The target is a serine/threonine protein phosphatase from Mycoplasmatota, possibly a single domain of the enzyme: MPLQIRFSSNIGSVRNENQDYAGYYQKQNLILGVVCDGMGGHNNGSIASKTAVETLIEHFKTTDIETYKSTDKKLIQNWFNEGIYKIDKKMKELVLEDENNADMGTTLITFLYFIEEEETYVFNIGDSRAYLYNGFLHQISQDQNVMNYFINEENMNPETAGKIIGWDRLTSSLGPNKTKNIDTFVIHKDSKIKKLILTTDGLHTFVPKPIFEYILQQKNTSLAEKIELLLQKAIELKSNDNLTCLIMEVE

The starting binder is a nanobody of 121 residues: QVQLVESGGGLVQAGGSLRLSCAASGFTGPIIYLRWYRQAPGKEREWVAAILAAQGDTYYADSVKGRFTISRDNAKNTVYLQMNSLKPEDTAVYYCNVKANIGGSTTEDYWGQGTQVTVSA

Modelled complex:
């Protein structure tokens, strides 16, 4: 089965700048996909998201991660933590060059796919999302926002938590002056992944699951066309943000 | 070793004020949440206030909004709860809580031993 990876990013109909950034790289038995949703004024979000993606990809290229067993969760976690440290260091260098960069921040959603083992690591900072598709769409990551804080940590009723002013504000993000918490998820081959999907909230907040699934299952539509249909559907459904989708298709 | 030590509790008349302090030490990983909880006799522990670390935003239970203020002094590594306009129903043991990352996706809650607040009519 030939693997395909495609992504597309769209400024959307409201914003003056696209602060999303995406990338991927294959190295032997491993595929890394990454999507970042940048935030901050004066294009600082674009600087943050681009820095995060490019630095993590460079970390993947230049380290010996391909020598790790997919079952050695501690080594893989430490590898990712080192990548995040490199991103943080690079962002602090950018602040030294221009203090206006100090408010930069970004989400980060990543998969690391072991091709032969069919095992996946997902790393999340923020409210961008990872899904798997195996005939149905399953969200892998959990949004790190105020609403989910109150649901998970304080056992608040989801309807009540969703009404909190600021419910969608992040509780975790990547940046020189941001506090981060890394969520890690491991997906085993029994999940029978057909597609791995990374999105920013400009897409996934607006496209309902049934429509998302309908577009993904179309047999006579290329992967690139599926991604564009998803972005356009979110715009039709009044998305007011930058929109990004990256899909790795196994089958 | 992680330690959280609360102080500042005591007996106060209704309408009065108290300031609780929580001295924090020994953390090896990043702090994610800074919180106050309370437990009245015969009741379950309830959340009172939080600082959610990403932007430093503060949140309060409805029963204390406008009367209580949570704050942090990074230089002293101390969390505070300023309690104004106290009511008899605020009588409880107040607990400081810190949730911190201890590696990867693993987090841990740390609790103080509590400080008694008693509000007399």
């Amino acid at each position: 089965m030939p693997l395909q990876i495609r992504f597309s990013s769209n400024i959307g109909s409201v914003r003056n700048e696209n602060q999303d950034y995406a990338g991927y790289y294959q190295k032997q038995n491993l595929i890394l996909g990454v999507v970042c949703d940048g935030m901050g004024g004066h294009n600082n979000g674009s600087i943050a998201s681009k820095t995060a993606v490019e630095t993590l990809i460079e970390h993947f290229k230049t380290t010996d991660i391909e020598t790790y067993k997919s079952t050695d969760k501690k080594l893989i976690q430490n590898w990712f933590n080192e990548g995040i440290y490199k991103i943080d260091k690079k962002m602090k260098e950018l602040v030294l060059e221009d203090e206006n960069n100090a408010d930069m921040g970004t989400t980060l959603i990543t998969f690391l796919y072991f091709i032969e083992e069919e095992e996946t690591y997902v790393f999340n900072i923020g409210d961008s999302r990872a899904y798997l598709y195996n005939g149905f769409l399953h969200q892998i990551s959990q949004d790190q926002n105020v609403m989910n804080y109150f649901i998970n940590e304080e056992n608040m009723n989801p309807e009540t938590a969703g009404k909190i002013i600021g419910w969608d504000r992040l509780t975790s993000s990547l940046g020189p002056n941001k506090t981060k918490n890394i969520d890690t998820f491991v997906i085993h081959k029994d999940s029978k992944i057909k597609k791995l999907i990374l999105t920013t909230d400009g897409l996934h907040t607006f496209v309902p699951k049934p429509i998302f699934e309908y577009i993904l299952q179309q047999k006579n539509t290329s992967l690139a066309e599926k991604i564009e249909l998803l972005l356009q559907k979110a715009i039709e459904l009044k998305s007011n943000d930058n929109l990004t989708c990256l899909i790795m298709e196994v089958e | 070793q992680v330690q959280l030590v609360e102080s500042g509790g005591g007996l106060v008349q209704a309408g009065g004020s108290l300031r609780l302090s929580c001295a924090a030490s020994g953390f090896t990983g990043p702090i994610i949440y800074l919180r106050w909880y309370r437990q009245a006799p015969g009741k379950e522990r309830e959340w009172v206030a939080a600082i959610l670390a990403a932007q430093g935003d503060t949140y309060y239970a409805d029963s204390v909004k406008g009367r209580f203020t949570i704050s942090r002094d990074n230089a002293k590594n101390t969390v505070y709860l300023q309690m104004n306009s106290l009511k008899p129903e605020d009588t409880a043991v107040y607990y400081c809580n810190v949730k911190a990352n201890i590696g990867g996706s693993t987090t841990e809650d740390y609790w103080g031993q509590g400080t008694q607040v008693t509000v007399s009519a």

The site includes a helical face of the target, with hydrophobic V146, Y149 and F150 beside acidic E153 and E154, and neighbouring loops carrying R169 to S173 and T179 to I182. Residues are numbered sequentially along each chain, without an antibody scheme, and all changes are to the binder. Every structure here is a computed model, and every binding outcome is a prediction drawn from such models rather than a measurement.

The first trial is Y33->F + N101->D. In CDR1, Y33 rests against target Y149 and E153, while N101 in CDR3 grazes target N181. The pair is predicted to diminish binding. The nanobody shifts to another pose, with F33 against target E228, L229 and Q232 and D101 in a salt bridge with target R6. Either the lost hydroxyl or the added charge could be responsible.

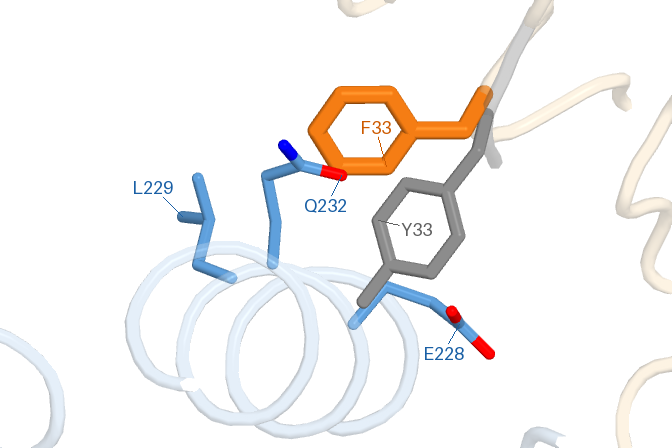
Y33->F near target E228, L229 and Q232, with the earlier binder overlaid on the new pose, the old side chain gray, the new one orange and target residues blue. Dashes in these pictures mark polar contacts in a single prediction; only those that persist from model to model count as bonds in the text.

Next comes L52->T + G104->H. L52 in CDR2 leans on target Y149, and G104 in CDR3 brushes target Q77, N81 and I182. Together they are predicted to diminish binding sharply, and no reliable pose emerges. A small polar threonine may suit the aromatic surface poorly, but its effect cannot be separated from the histidine's.

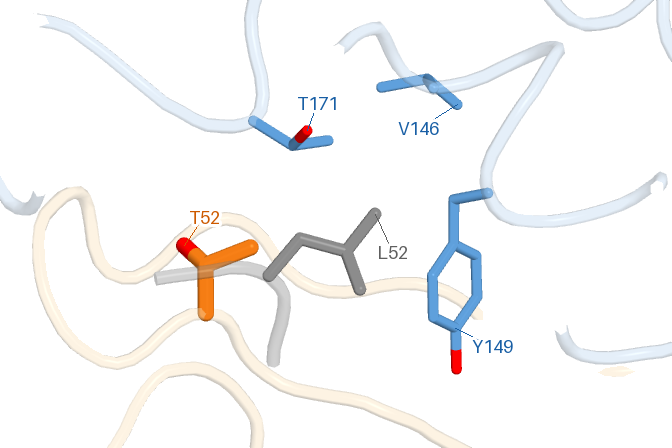
L52->T overlaid on the earlier pose, with target V146, Y149 and T171.

N101->L replaces the asparagine that skims target N181. This is predicted to diminish binding. The leucine only grazes target K180 and N181, so it probably finds little hydrophobic surface on this polar rim.

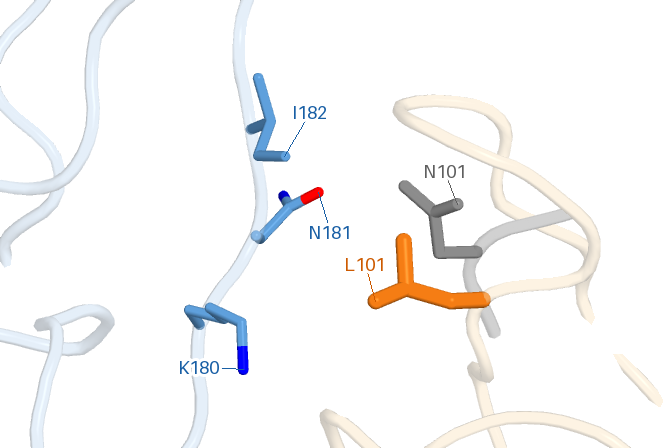
N101->L with target K180, N181 and I182.

Y59->G removes a CDR2 ring that lies against target V146, F150 and I164. Binding is predicted to diminish greatly, and the model cannot place the binder with confidence. Glycine presumably leaves this hydrophobic patch uncovered and may also loosen the backbone.

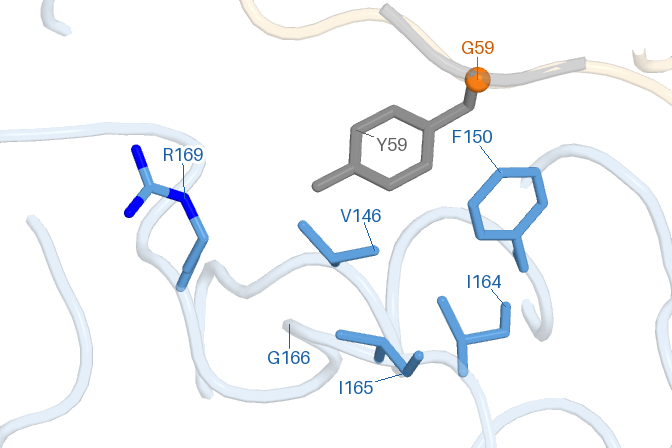
Y59->G overlaid on the earlier pose, with target V146, F150, I164, I165, G166 and R169.

The following trial is L52->I + A53->T, in CDR2. L52 touches target Y149, and A53 sits against target T179, hydrogen-bonding to it through the backbone. The pair is predicted to boost binding greatly and becomes the best design so far. I52 reaches target V146 and F150 as well as Y149. T53 lightly touches target V146, R169 to T171 and T179, and binder A54 gains a backbone hydrogen bond with T179. The two β-branched residues may settle the loop into a better fit, though neither can be credited alone.

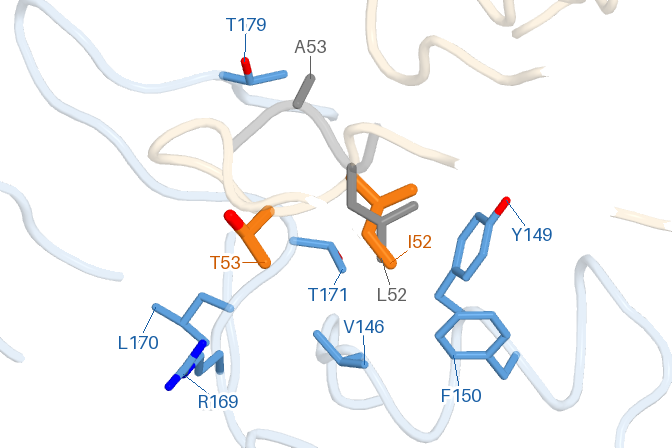
L52->I + A53->T with target V146, Y149, F150, R169, L170, T171 and T179.

On that design, A54->I enlarges a CDR2 residue that touches target S172 and forms backbone hydrogen bonds with target L170 and T179. It is predicted to boost binding and is carried forward. I54 keeps only the bond to L170 but nestles along target L170 to S173. Binder I32, D57 and S105 also gain close contact with target T179, R169 and I182, respectively. Isoleucine seems to fill space that alanine leaves empty.

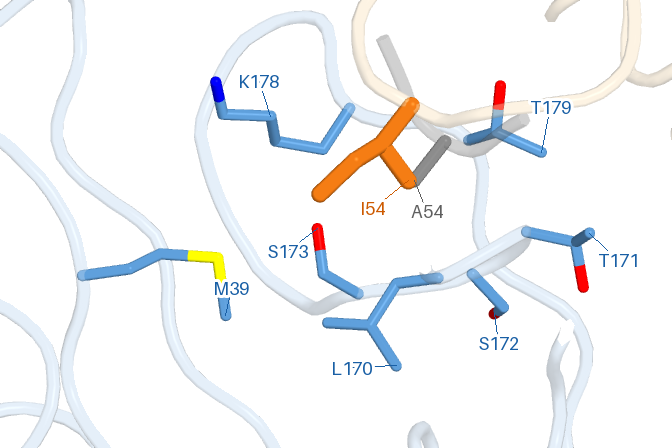
A54->I with target M39, L170 to S173, K178 and T179.

I54->F puts an aromatic ring where isoleucine lines target L170 to S173. The change is predicted to diminish binding severely. F54 contacts target K178 instead, and the backbone bond to L170 is gone, suggesting that the ring is too large or rigid for the space.

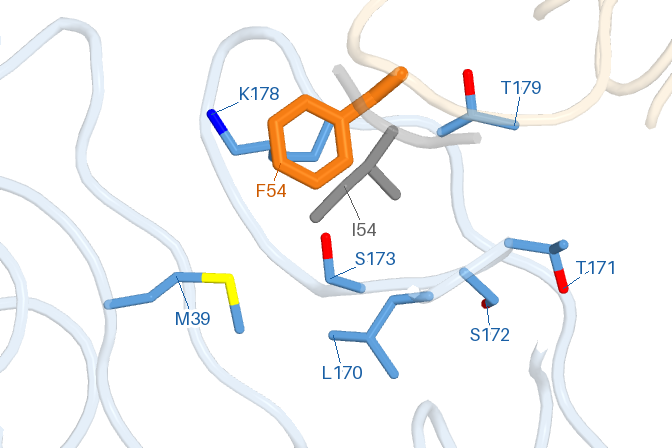
I54->F with target M39, L170 to S173, K178 and T179.

N101->L is then tried on the best design so far, where the asparagine just reaches target K180. Here too it is predicted to diminish binding. The leucine makes the same faint contact, so the contacts do not explain the loss, though an exposed hydrophobic group is a plausible cost.

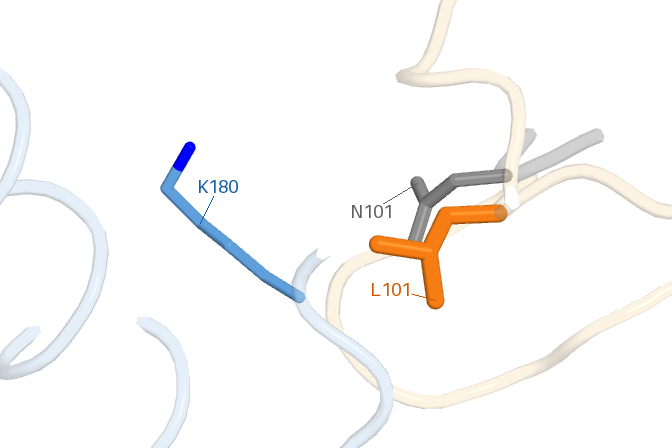
N101->L beside target K180.

I32->L alters a CDR1 residue lying against target T179 and N181. Predicted binding is essentially unchanged, and I32 stays. Leucine meets the same residues, so branching appears to matter little here.

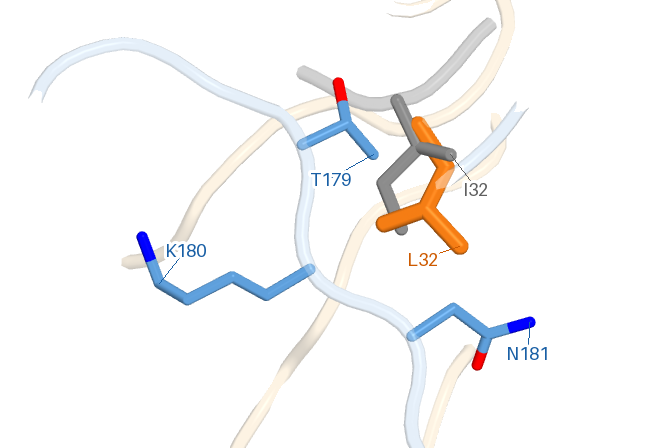
I32->L with target T179, K180 and N181.

I32->L + Q55->R combines that change beside target T179 and N181 with one at a CDR2 glutamine that has no lasting target contact. The combination is predicted to diminish binding. L32 keeps its contacts, while R55 presses against the similarly charged target R169. Binder K99 gains packing with target E153, but I52 loses target V146 and F150, and I54 loses its backbone bond to target L170. Repulsion may disturb CDR2 in this particular model.

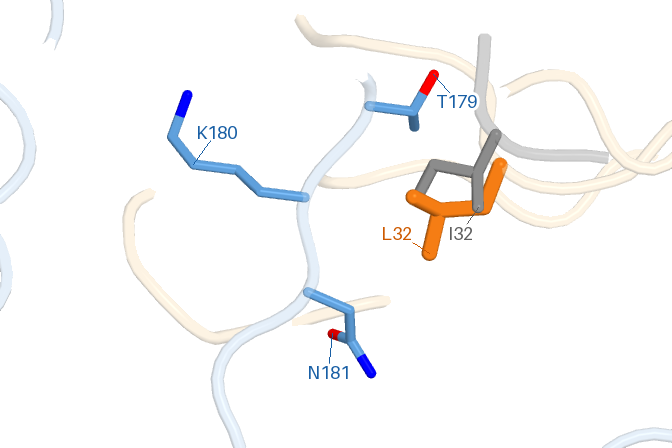
I32->L, made together with Q55->R, beside target T179, K180 and N181.

T53->V swaps a hydroxyl for a methyl on a residue in light contact with target V146 and R169 to T171. Binding is predicted to diminish steeply. V53 merely brushes target T179, and again I52 loses target V146 and F150 and I54 its bond to target L170. Since valine has nearly the same shape, threonine's hydroxyl probably helps position the loop.

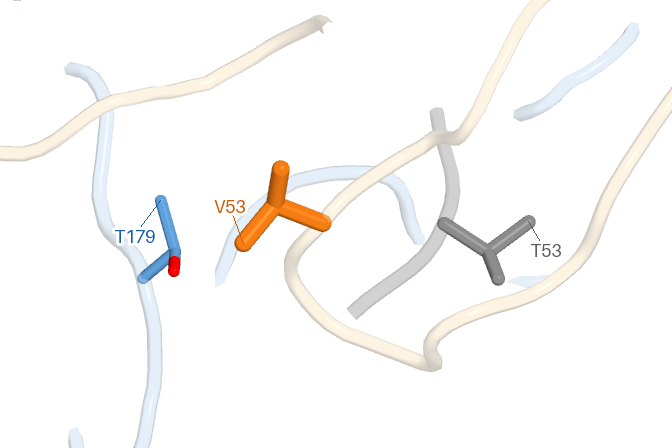
T53->V near target T179, with the earlier binder overlaid on the new pose.

In Q55->R + G104->Y, the glutamine has no stable partner and the glycine skims target N81 and I182. Predicted binding stays about level, so neither change is kept. R55 makes no lasting contact. Y104 lies against target N81, I84, Y85, T179 and I182, with a hydrogen bond to D88 and a backbone one to I182, while binder S105 loses I182. Burying polar groups and giving up glycine's freedom may offset these additions.

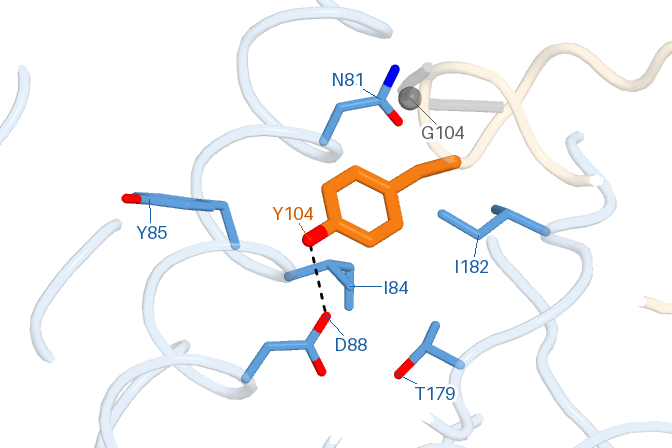
G104->Y, made together with Q55->R, among target N81, I84, Y85, D88, T179 and I182.

Q55->R alone replaces the same unengaged glutamine. It is predicted to leave binding about where it was and is not adopted. R55 stays clear of the target, although binder I31 gains a backbone hydrogen bond to target T179. The loss with I32->L + Q55->R therefore seems to belong to that combination, since each change alone is neutral.

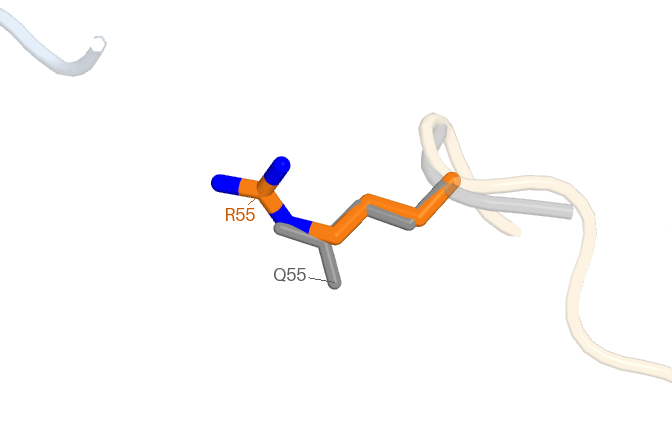
Q55->R, with no target residue near enough to draw.

I54->E introduces a charge where isoleucine fits against target L170 to S173. It is predicted to diminish binding drastically. Like phenylalanine, glutamate contacts target K178 instead and loses the backbone bond to L170. Burying a carboxylate in this snug space is probably too costly.

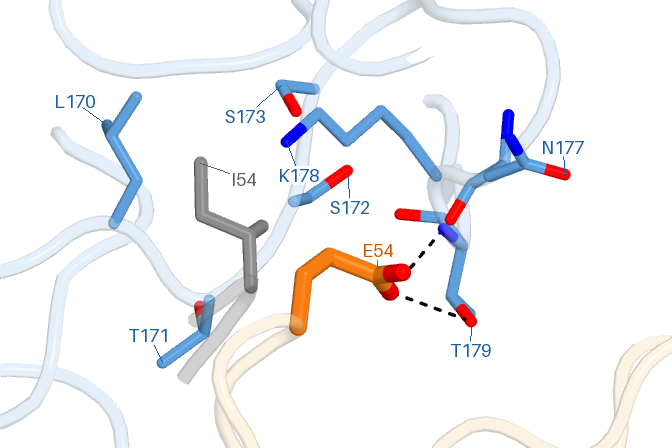
I54->E with target L170 to S173, N177, K178 and T179.

K99->H changes a CDR3 lysine that forms a salt bridge with target E153. This is predicted to diminish binding. H99 holds no stable contact, likely because histidine is shorter and mostly uncharged.

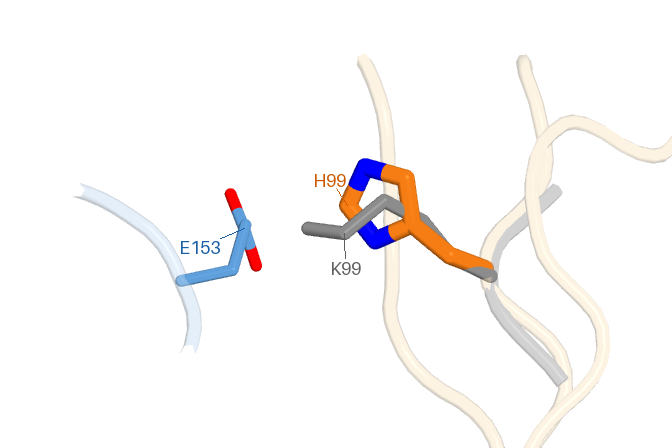
K99->H beside target E153.

The best design overall carries L52->I + A53->T + A54->I. It has a confidently modeled interface and is predicted to bind far better than the starting nanobody: QVQLVESGGGLVQAGGSLRLSCAASGFTGPIIYLRWYRQAPGKEREWVAAIITIQGDTYYADSVKGRFTISRDNAKNTVYLQMNSLKPEDTAVYYCNVKANIGGSTTEDYWGQGTQVTVSA

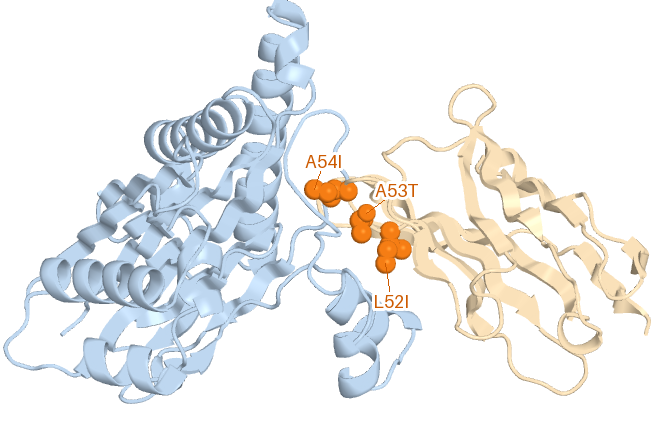
The final complex, with the target pale blue, the binder pale orange and side chains that differ from the start as orange spheres.

The predictions favor a binder that covers target V146, Y149 and F150 with hydrophobic and aromatic side chains, here I52, Y59, Y33 and framework W47. They favor long positive residues facing target E153 and E154, supplied by R35 and K99, with Y37 hydrogen-bonding to E154. Binder D57 complements target R169.

In CDR2, the models prefer threonine at 53 and a medium-sized aliphatic residue at 54, lying along target L170 to S173 with its backbone bonded to L170. Binder position 32 accepts isoleucine or leucine, and the extra contacts of a tyrosine at 104 bring no predicted gain. The predictions argue against valine at 53, phenylalanine or glutamate at 54, glycine at 59, histidine at 99 and leucine at 101.